# A minibinder against a phage gp6-like connector protein

The starting design is a 77-residue minibinder that rests its fourth and fifth helices, and the loop between them, against a phage gp6-like head-tail connector protein from an uncultured archaeon. All structures and binding outcomes here are computer predictions, not measurements.

Target sequence: MATIFNTPQDVERAIAVIEWSRQYMEMNQAHISKIEYVQASLLLLRRAAGTTADLPEDRAQLVASTLKNCIKFHDLNSAEPIDPAWVSSLPALQGVRADWF

Starting design: MNLDFEKLKGMSLEELFEFVDYEEVKKLSSSDKERIYKLFRNHFNKKFARQPEPWDSEEKDESYRRMRRLKRAAGLA

Backbone model:
């Protein structure tokens, strides 16, 4: 089991970011493989709503990779900022902070 | 910097990053800053949203960092 999130609120926030990116990707004809990853991650996170979503390592890697890429997409395409302090608080996403700046 | 948006639209993302001078972007009108950022963003999205797996690559991460630099130069970040 691996931990990506510190609180249930982090899981809810991740769902919101990934769902926003899913809707944007569908409007912009994203490759089907990206839609499939996003849908798989959403399914895992929604089942874990109200928890910190402790997942088997392979599923945790899927969710972390999806969230990392959805954060980048959201950052470039949305007018609503993602809080950098929140991103840096998630241990599995520290590489995103290094790539972000 | 002379902005010919039709010419820029025809460039690849790589050519656009070689073209851009971030200090000159800072001097543009607010309208032109927004227009140039959206043009680059559209090219980024076309290149990377429509690629098959994998999600992560050094090329995408480098391009993302350059998009962030442009966004800051345009006063949008």

The binder's fourth helix runs from target Leu76 and Asn77 toward target His31. Its loop lays Trp55 among target Met25, Lys34, Tyr37, Val38 and Asn69. Its fifth helix faces target Lys72, Asp75, Leu76, Asp99 and Trp100. Each trial modifies the working design, the best so far, and is compared with it.

## The loop and its flanking helices

Q: Briefly, what does K60P do to predicted binding?

A: It improves it. Lys60, in the binder's fifth helix, hydrogen-bonds to target Asn69, while proline makes no lasting contact. The benefit may be indirect, since proline restricts the backbone and binder Asn45 now packs against target Phe73. K60P joins the working design.

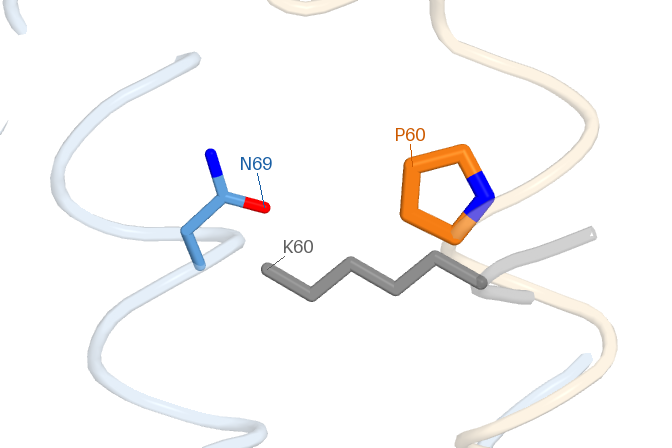
K60P near target Asn69, with the old side chain gray, the new one orange and target residues blue. Each close-up shows one of several predicted models, with close polar atoms joined by dashes; some don't hold up in repeat predictions, and the text doesn't count them.

Q: How is predicted binding affected by E53Q with Y64N?

A: Very negatively, and no reliable bound arrangement emerges. Binder Glu53, in the loop, had a salt bridge to target Lys34. Binder Tyr64 lay against target Lys72, Asp75, Leu76 and Trp100, hydrogen-bonding to Asp75. Asparagine is probably too small to cover that surface, though the replacements are not separated here.

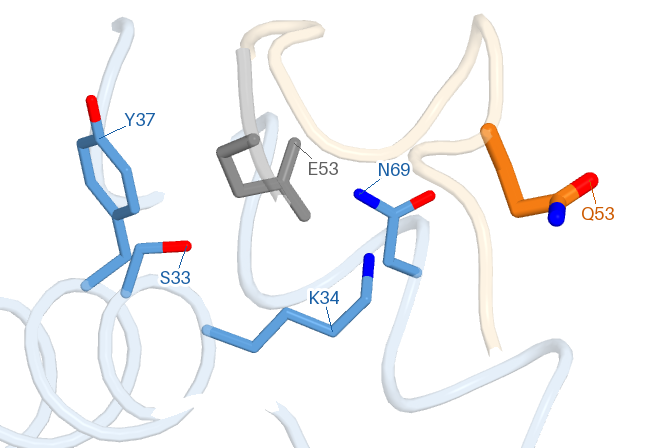
E53Q laid onto the earlier design's pose, with target Ser33, Lys34, Tyr37 and Asn69.

Q: Does F48H improve the fit to the target?

A: No, predicted binding is about the same. Phe48, in the binder's fourth helix, hydrogen-bonds to target Lys34 through its backbone, and histidine only grazes that residue. The phenyl ring itself seems dispensable.

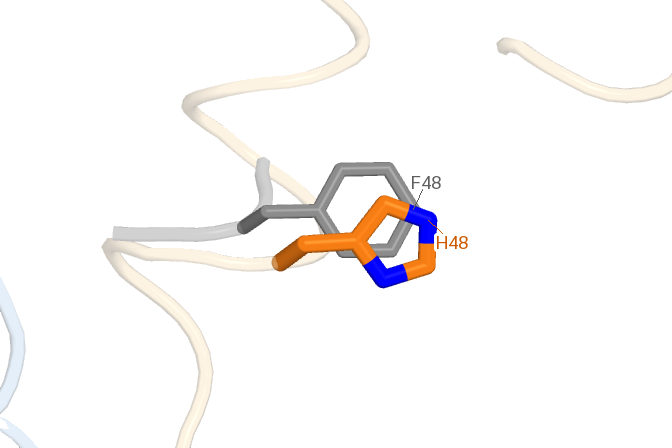
F48H, with no target residue close enough to draw.

Q: Should we expect E53L to boost binding?

A: No, expect little change. Leucine still packs against target Tyr37 but gives up the salt bridge to target Lys34 and a backbone hydrogen bond to target Ser33. Those polar contacts apparently add little, perhaps because water competes for them.

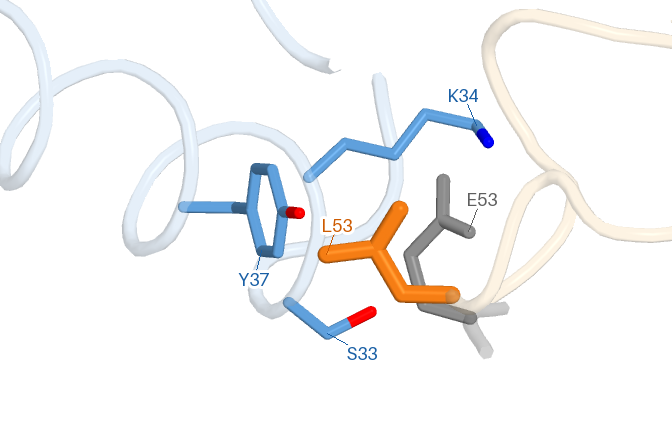
E53L beside target Ser33, Lys34 and Tyr37.

Q: Does P52M with E53L affect how the binder holds the target?

A: It doesn't appear to in the prediction. Methionine rests on target His31 as the loop's proline did, and leucine again keeps only the contact with target Tyr37. The extra hydrophobic bulk brings no evident benefit.

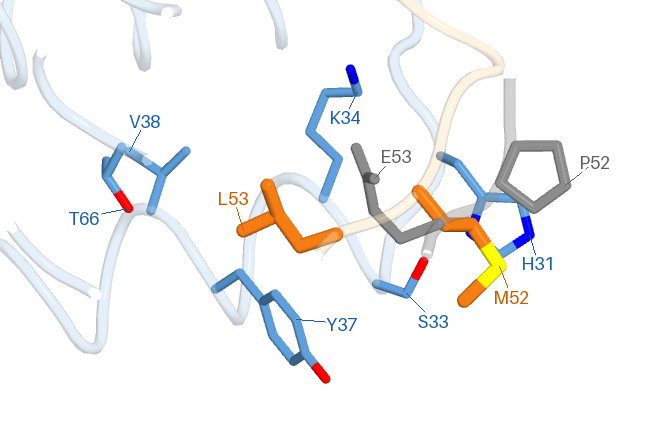
P52M and E53L near target His31, Ser33, Lys34 and Tyr37.

Q: What is the call on F48W with P60F: keep, cut or indifferent?

A: Keep, as predicted binding improves. Binder Trp48 retains the backbone hydrogen bond to target Lys34. Binder Phe60 packs against target Asn69 and Lys72, where proline had no stable contact. A ring covering these side chains is a plausible gain, but neither replacement is tested alone. Both enter the working design.

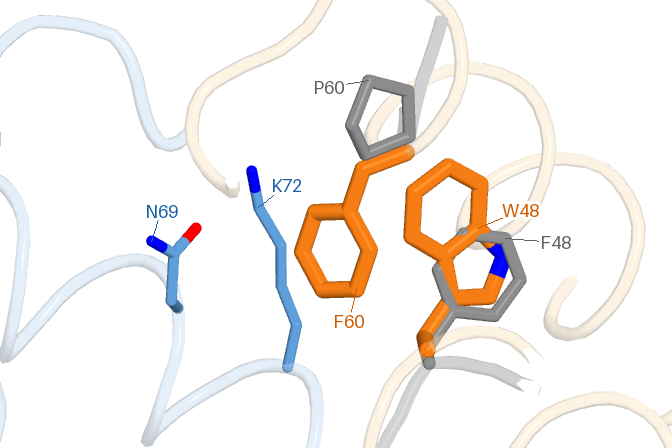
F48W and P60F, with target Asn69 and Lys72.

Q: In short, what do R50V and E53A together do to predicted binding?

A: They impair it. Arg50, late in the binder's fourth helix, hydrogen-bonds to the backbone of target Asn28, whereas valine only brushes target Gln29 and His31. Ala53 packs against target Tyr37, where glutamate by now has no persistent contact. The lost bond may matter, but these contacts do not settle the cause.

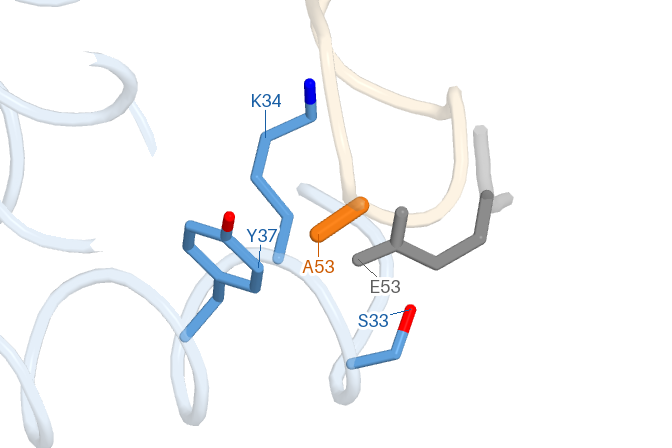
E53A beside target Ser33, Lys34 and Tyr37.

## Around target Asp75 and Leu76, and along the loop

Q: How does predicted binding respond to K71F?

A: Very negatively. Lys71, in the binder's fifth helix, forms a salt bridge with target Asp75 and hydrogen-bonds to its backbone. Phenylalanine can do neither and finds no firm contact. Binder Arg41 also loses its bond to the backbone of target Leu76, suggesting that the lysine steadies this whole patch.

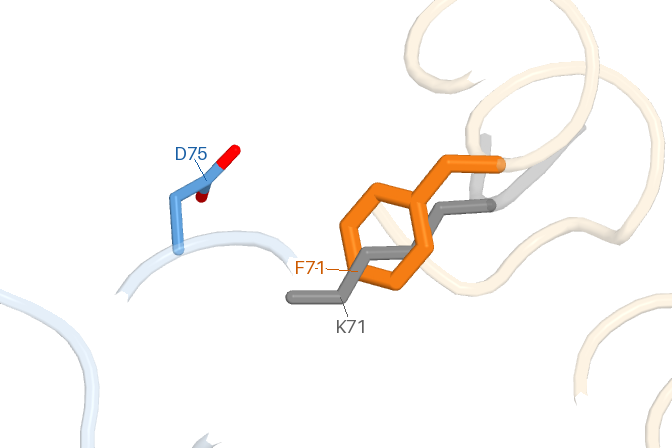
K71F beside target Asp75.

Q: Does E53A with S57T make the surfaces more complementary?

A: Not appreciably, as computed binding stays level. Ala53 packs against target Tyr37 and its backbone hydrogen-bonds to target Ser33, to no clear advantage. At binder loop position 57, neither serine nor threonine engages the target consistently.

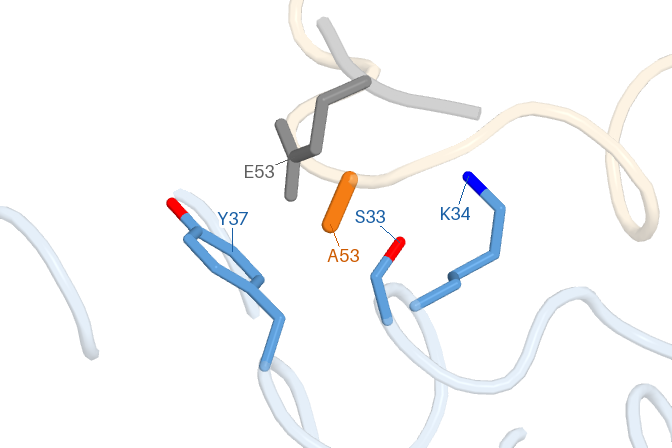
E53A with target Ser33, Lys34 and Tyr37.

Q: Is a boost likely from Y37H with D61N?

A: No, expect a steep decline in binding. Tyr37 of the binder's fourth helix hydrogen-bonds to the backbone of target Leu76. The shorter histidine loses that link, and binder Arg41 loses its own. In the fifth helix, neutral Asn61 reduces the salt bridge with target Lys72 to a hydrogen bond. Either replacement could be responsible.

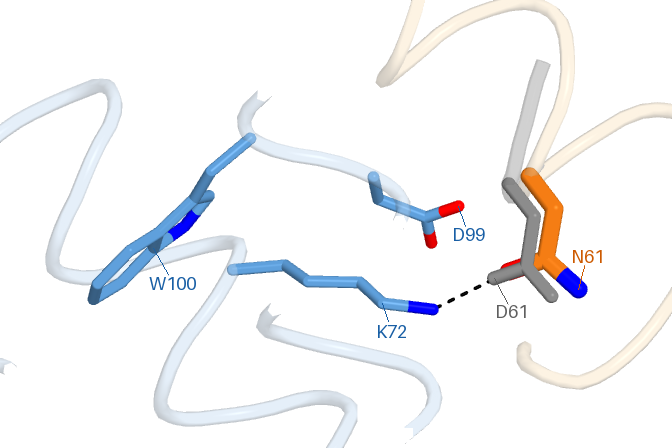
D61N near target Lys72, Asp99 and Trp100.

Q: Does R41E with F44Y alter binding?

A: It seems to: predicted binding weakens sharply. In the binder's fourth helix, Tyr44 packs against target Leu76 as phenylalanine did. Glu41 still touches target Asn77 but cannot donate arginine's hydrogen bond to the Leu76 backbone. Binder Lys71 also loses its salt bridge to target Asp75. The charge reversal is the likelier cause, though it is not isolated.

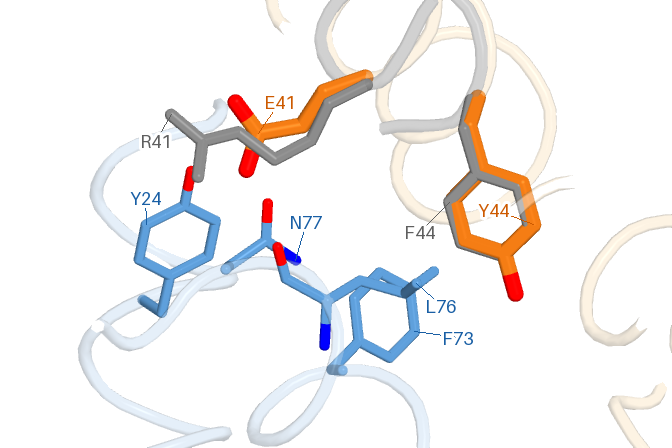
R41E and F44Y among target Tyr24, Phe73, Leu76 and Asn77.

Q: Keep, cut or indifferent on R41F?

A: Cut, as predicted binding is far worse. The ring packs against target Tyr24, Leu76 and Asn77, but the hydrogen bond to the Leu76 backbone is gone. With glutamate also lacking that bond, the inference is that position 41 needs a long donor, for which added packing is no substitute.

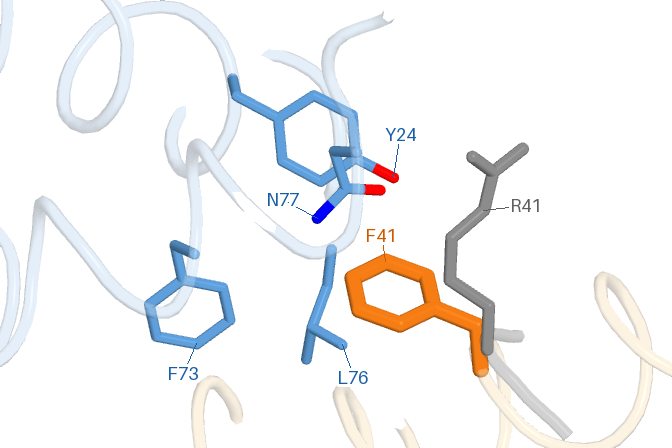
R41F among target Tyr24, Phe73, Leu76 and Asn77.

Q: Briefly, F44L with F60I, and predicted binding?

A: It is impaired. Binder Leu44 scarcely reaches target Leu76, and binder Ile60 only skims target Asn69, where phenylalanine covered both Asn69 and Lys72. Binder Lys71 loses its salt bridge too. The smaller side chains probably fill these places less well, though their shares are unknown.

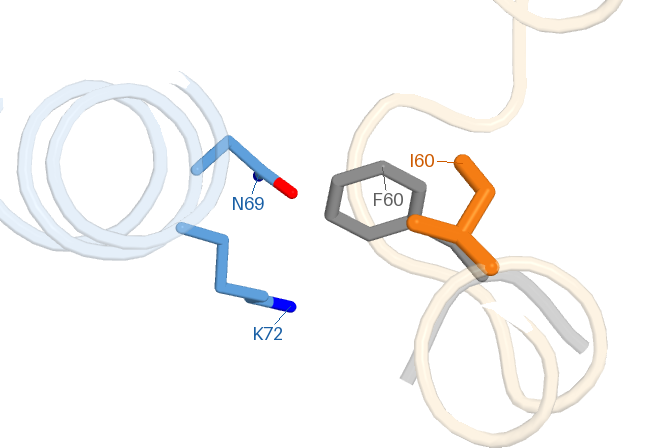
F60I near target Asn69 and Lys72.

Q: How do R68A and K71F together affect predicted binding?

A: Very negatively. Arg68, in the binder's fifth helix, pairs with target Asp75 and hydrogen-bonds to the backbones of target Trp100 and Phe101. Ala68 and Phe71 merely pack against Trp100, so both salt bridges to Asp75 vanish. K71F alone is already very costly, which leaves the share of R68A open.

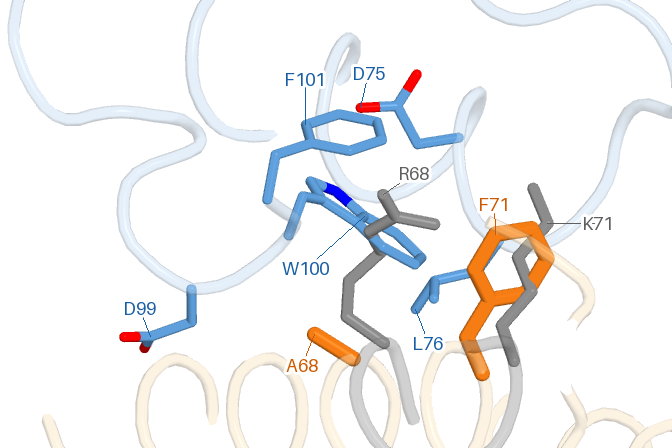
R68A and K71F with target Asp75, Leu76, Asp99, Trp100 and Phe101.

## The loop and the edges of the site

Q: Does E53A alone improve complementarity?

A: Not enough to shift predicted binding. Alanine settles against target Ser33, Lys34 and Tyr37, where glutamate has no steady partner. This suggests that the earlier decline with R50V and E53A comes from the valine or from the combination.

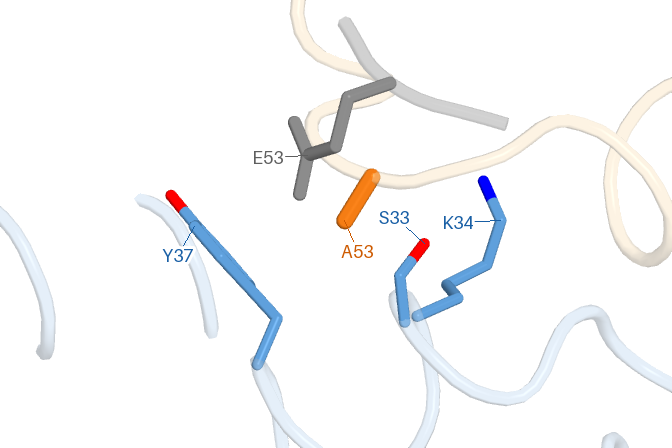
E53A against target Ser33, Lys34 and Tyr37.

Q: Should we expect R50V with P52G to strengthen binding?

A: Yes, a boost is likely. Val50 exchanges arginine's bond to target Asn28 for a backbone-to-backbone hydrogen bond with target His31. Gly52 only grazes His31, on which proline packed. Binder Ala49 gains packing against target Met25, and binder Trp55 against target Cys70 and Phe73, although Phe60 leaves target Lys72.

Flexible glycine may let the loop settle differently, which would explain why valine fares differently here than alongside Pro52. The gain belongs to the pair, and both join the working design.

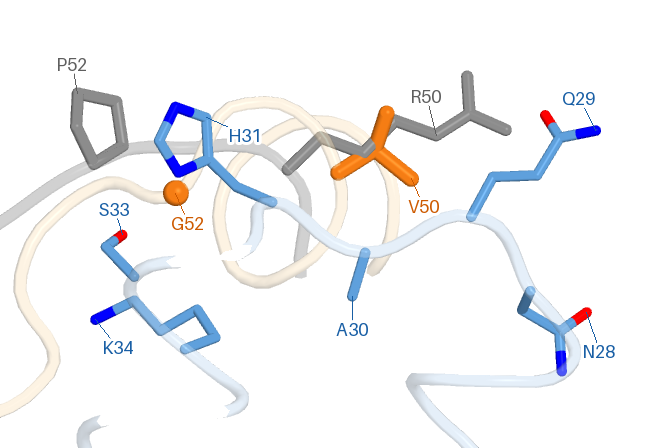
R50V and P52G beside target Asn28, Gln29, Ala30, His31, Ser33 and Lys34.

Q: Does P54L influence binding?

A: It doesn't appear to in the model. Proline and leucine alike make only glancing contact with target Lys34, so this loop side chain probably contributes little.

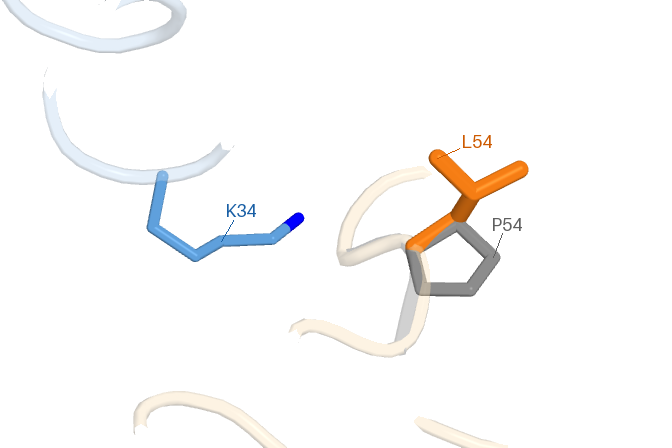
P54L near target Lys34.

Q: And the call on E53Q with R72M?

A: Indifferent, as predicted binding is flat. Gln53 keeps the backbone hydrogen bond to target Lys34. Met72, in the binder's fifth helix, loses arginine's bonds to the backbones of target Trp100 and Phe101, which seem expendable. Glutamine being tolerated here also points to Y64N as the cause of the earlier collapse.

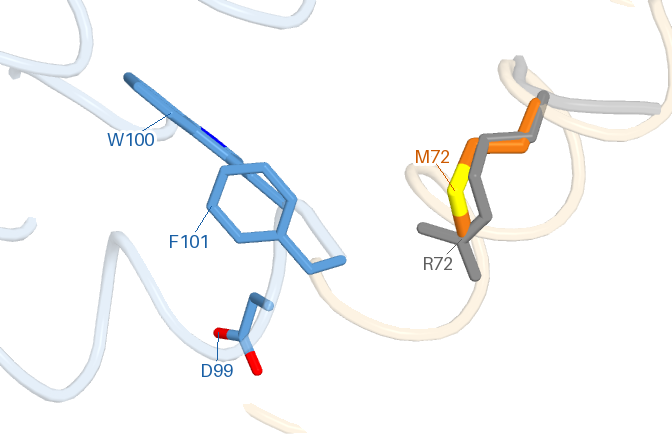
R72M near target Asp99, Trp100 and Phe101.

## The whole interface

The best design carries F48W, R50V, P52G and K60F, the last reached by way of proline. It is predicted to bind far better than the start, with a confidently modelled interface.

Final design: MNLDFEKLKGMSLEELFEFVDYEEVKKLSSSDKERIYKLFRNHFNKKWAVQGEPWDSEEFDESYRRMRRLKRAAGLA

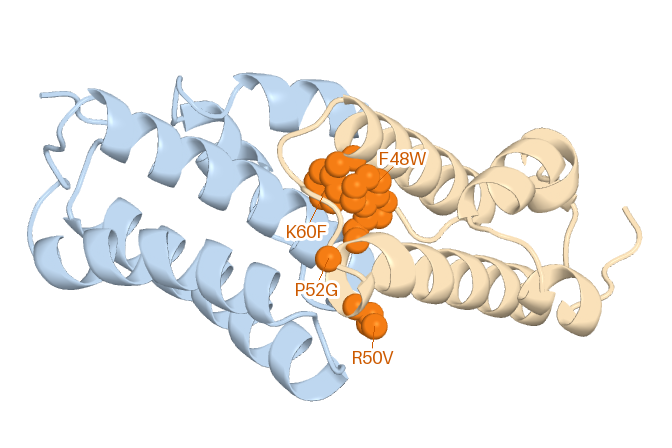
The final complex, with the target pale blue, the binder pale orange and side chains that differ from the start as orange spheres.

The predictions favor a binder that meets target Asp75 and Leu76 with long hydrogen-bond donors. Binder Arg41 and Lys71 have the clearest support, since phenylalanine at either position is very costly. Evidence from paired replacements also favors aromatic rings at binder positions 44, 60 and 64, and keeping the binder's Tyr37 and its Asp61 opposite target Lys72. Binder Arg68 supplies another salt bridge to Asp75, though its own worth is unresolved.

Around the loop, the predictions favor Val50 together with Gly52, and Trp48 as introduced with Phe60. Binder Trp55 packs broadly but is never replaced. Binder positions 53, 54, 57 and 72 appear tolerant. The changes to avoid are shrinking the interface rings and trading the donors around target Asp75 and Leu76 for hydrophobic or acidic side chains.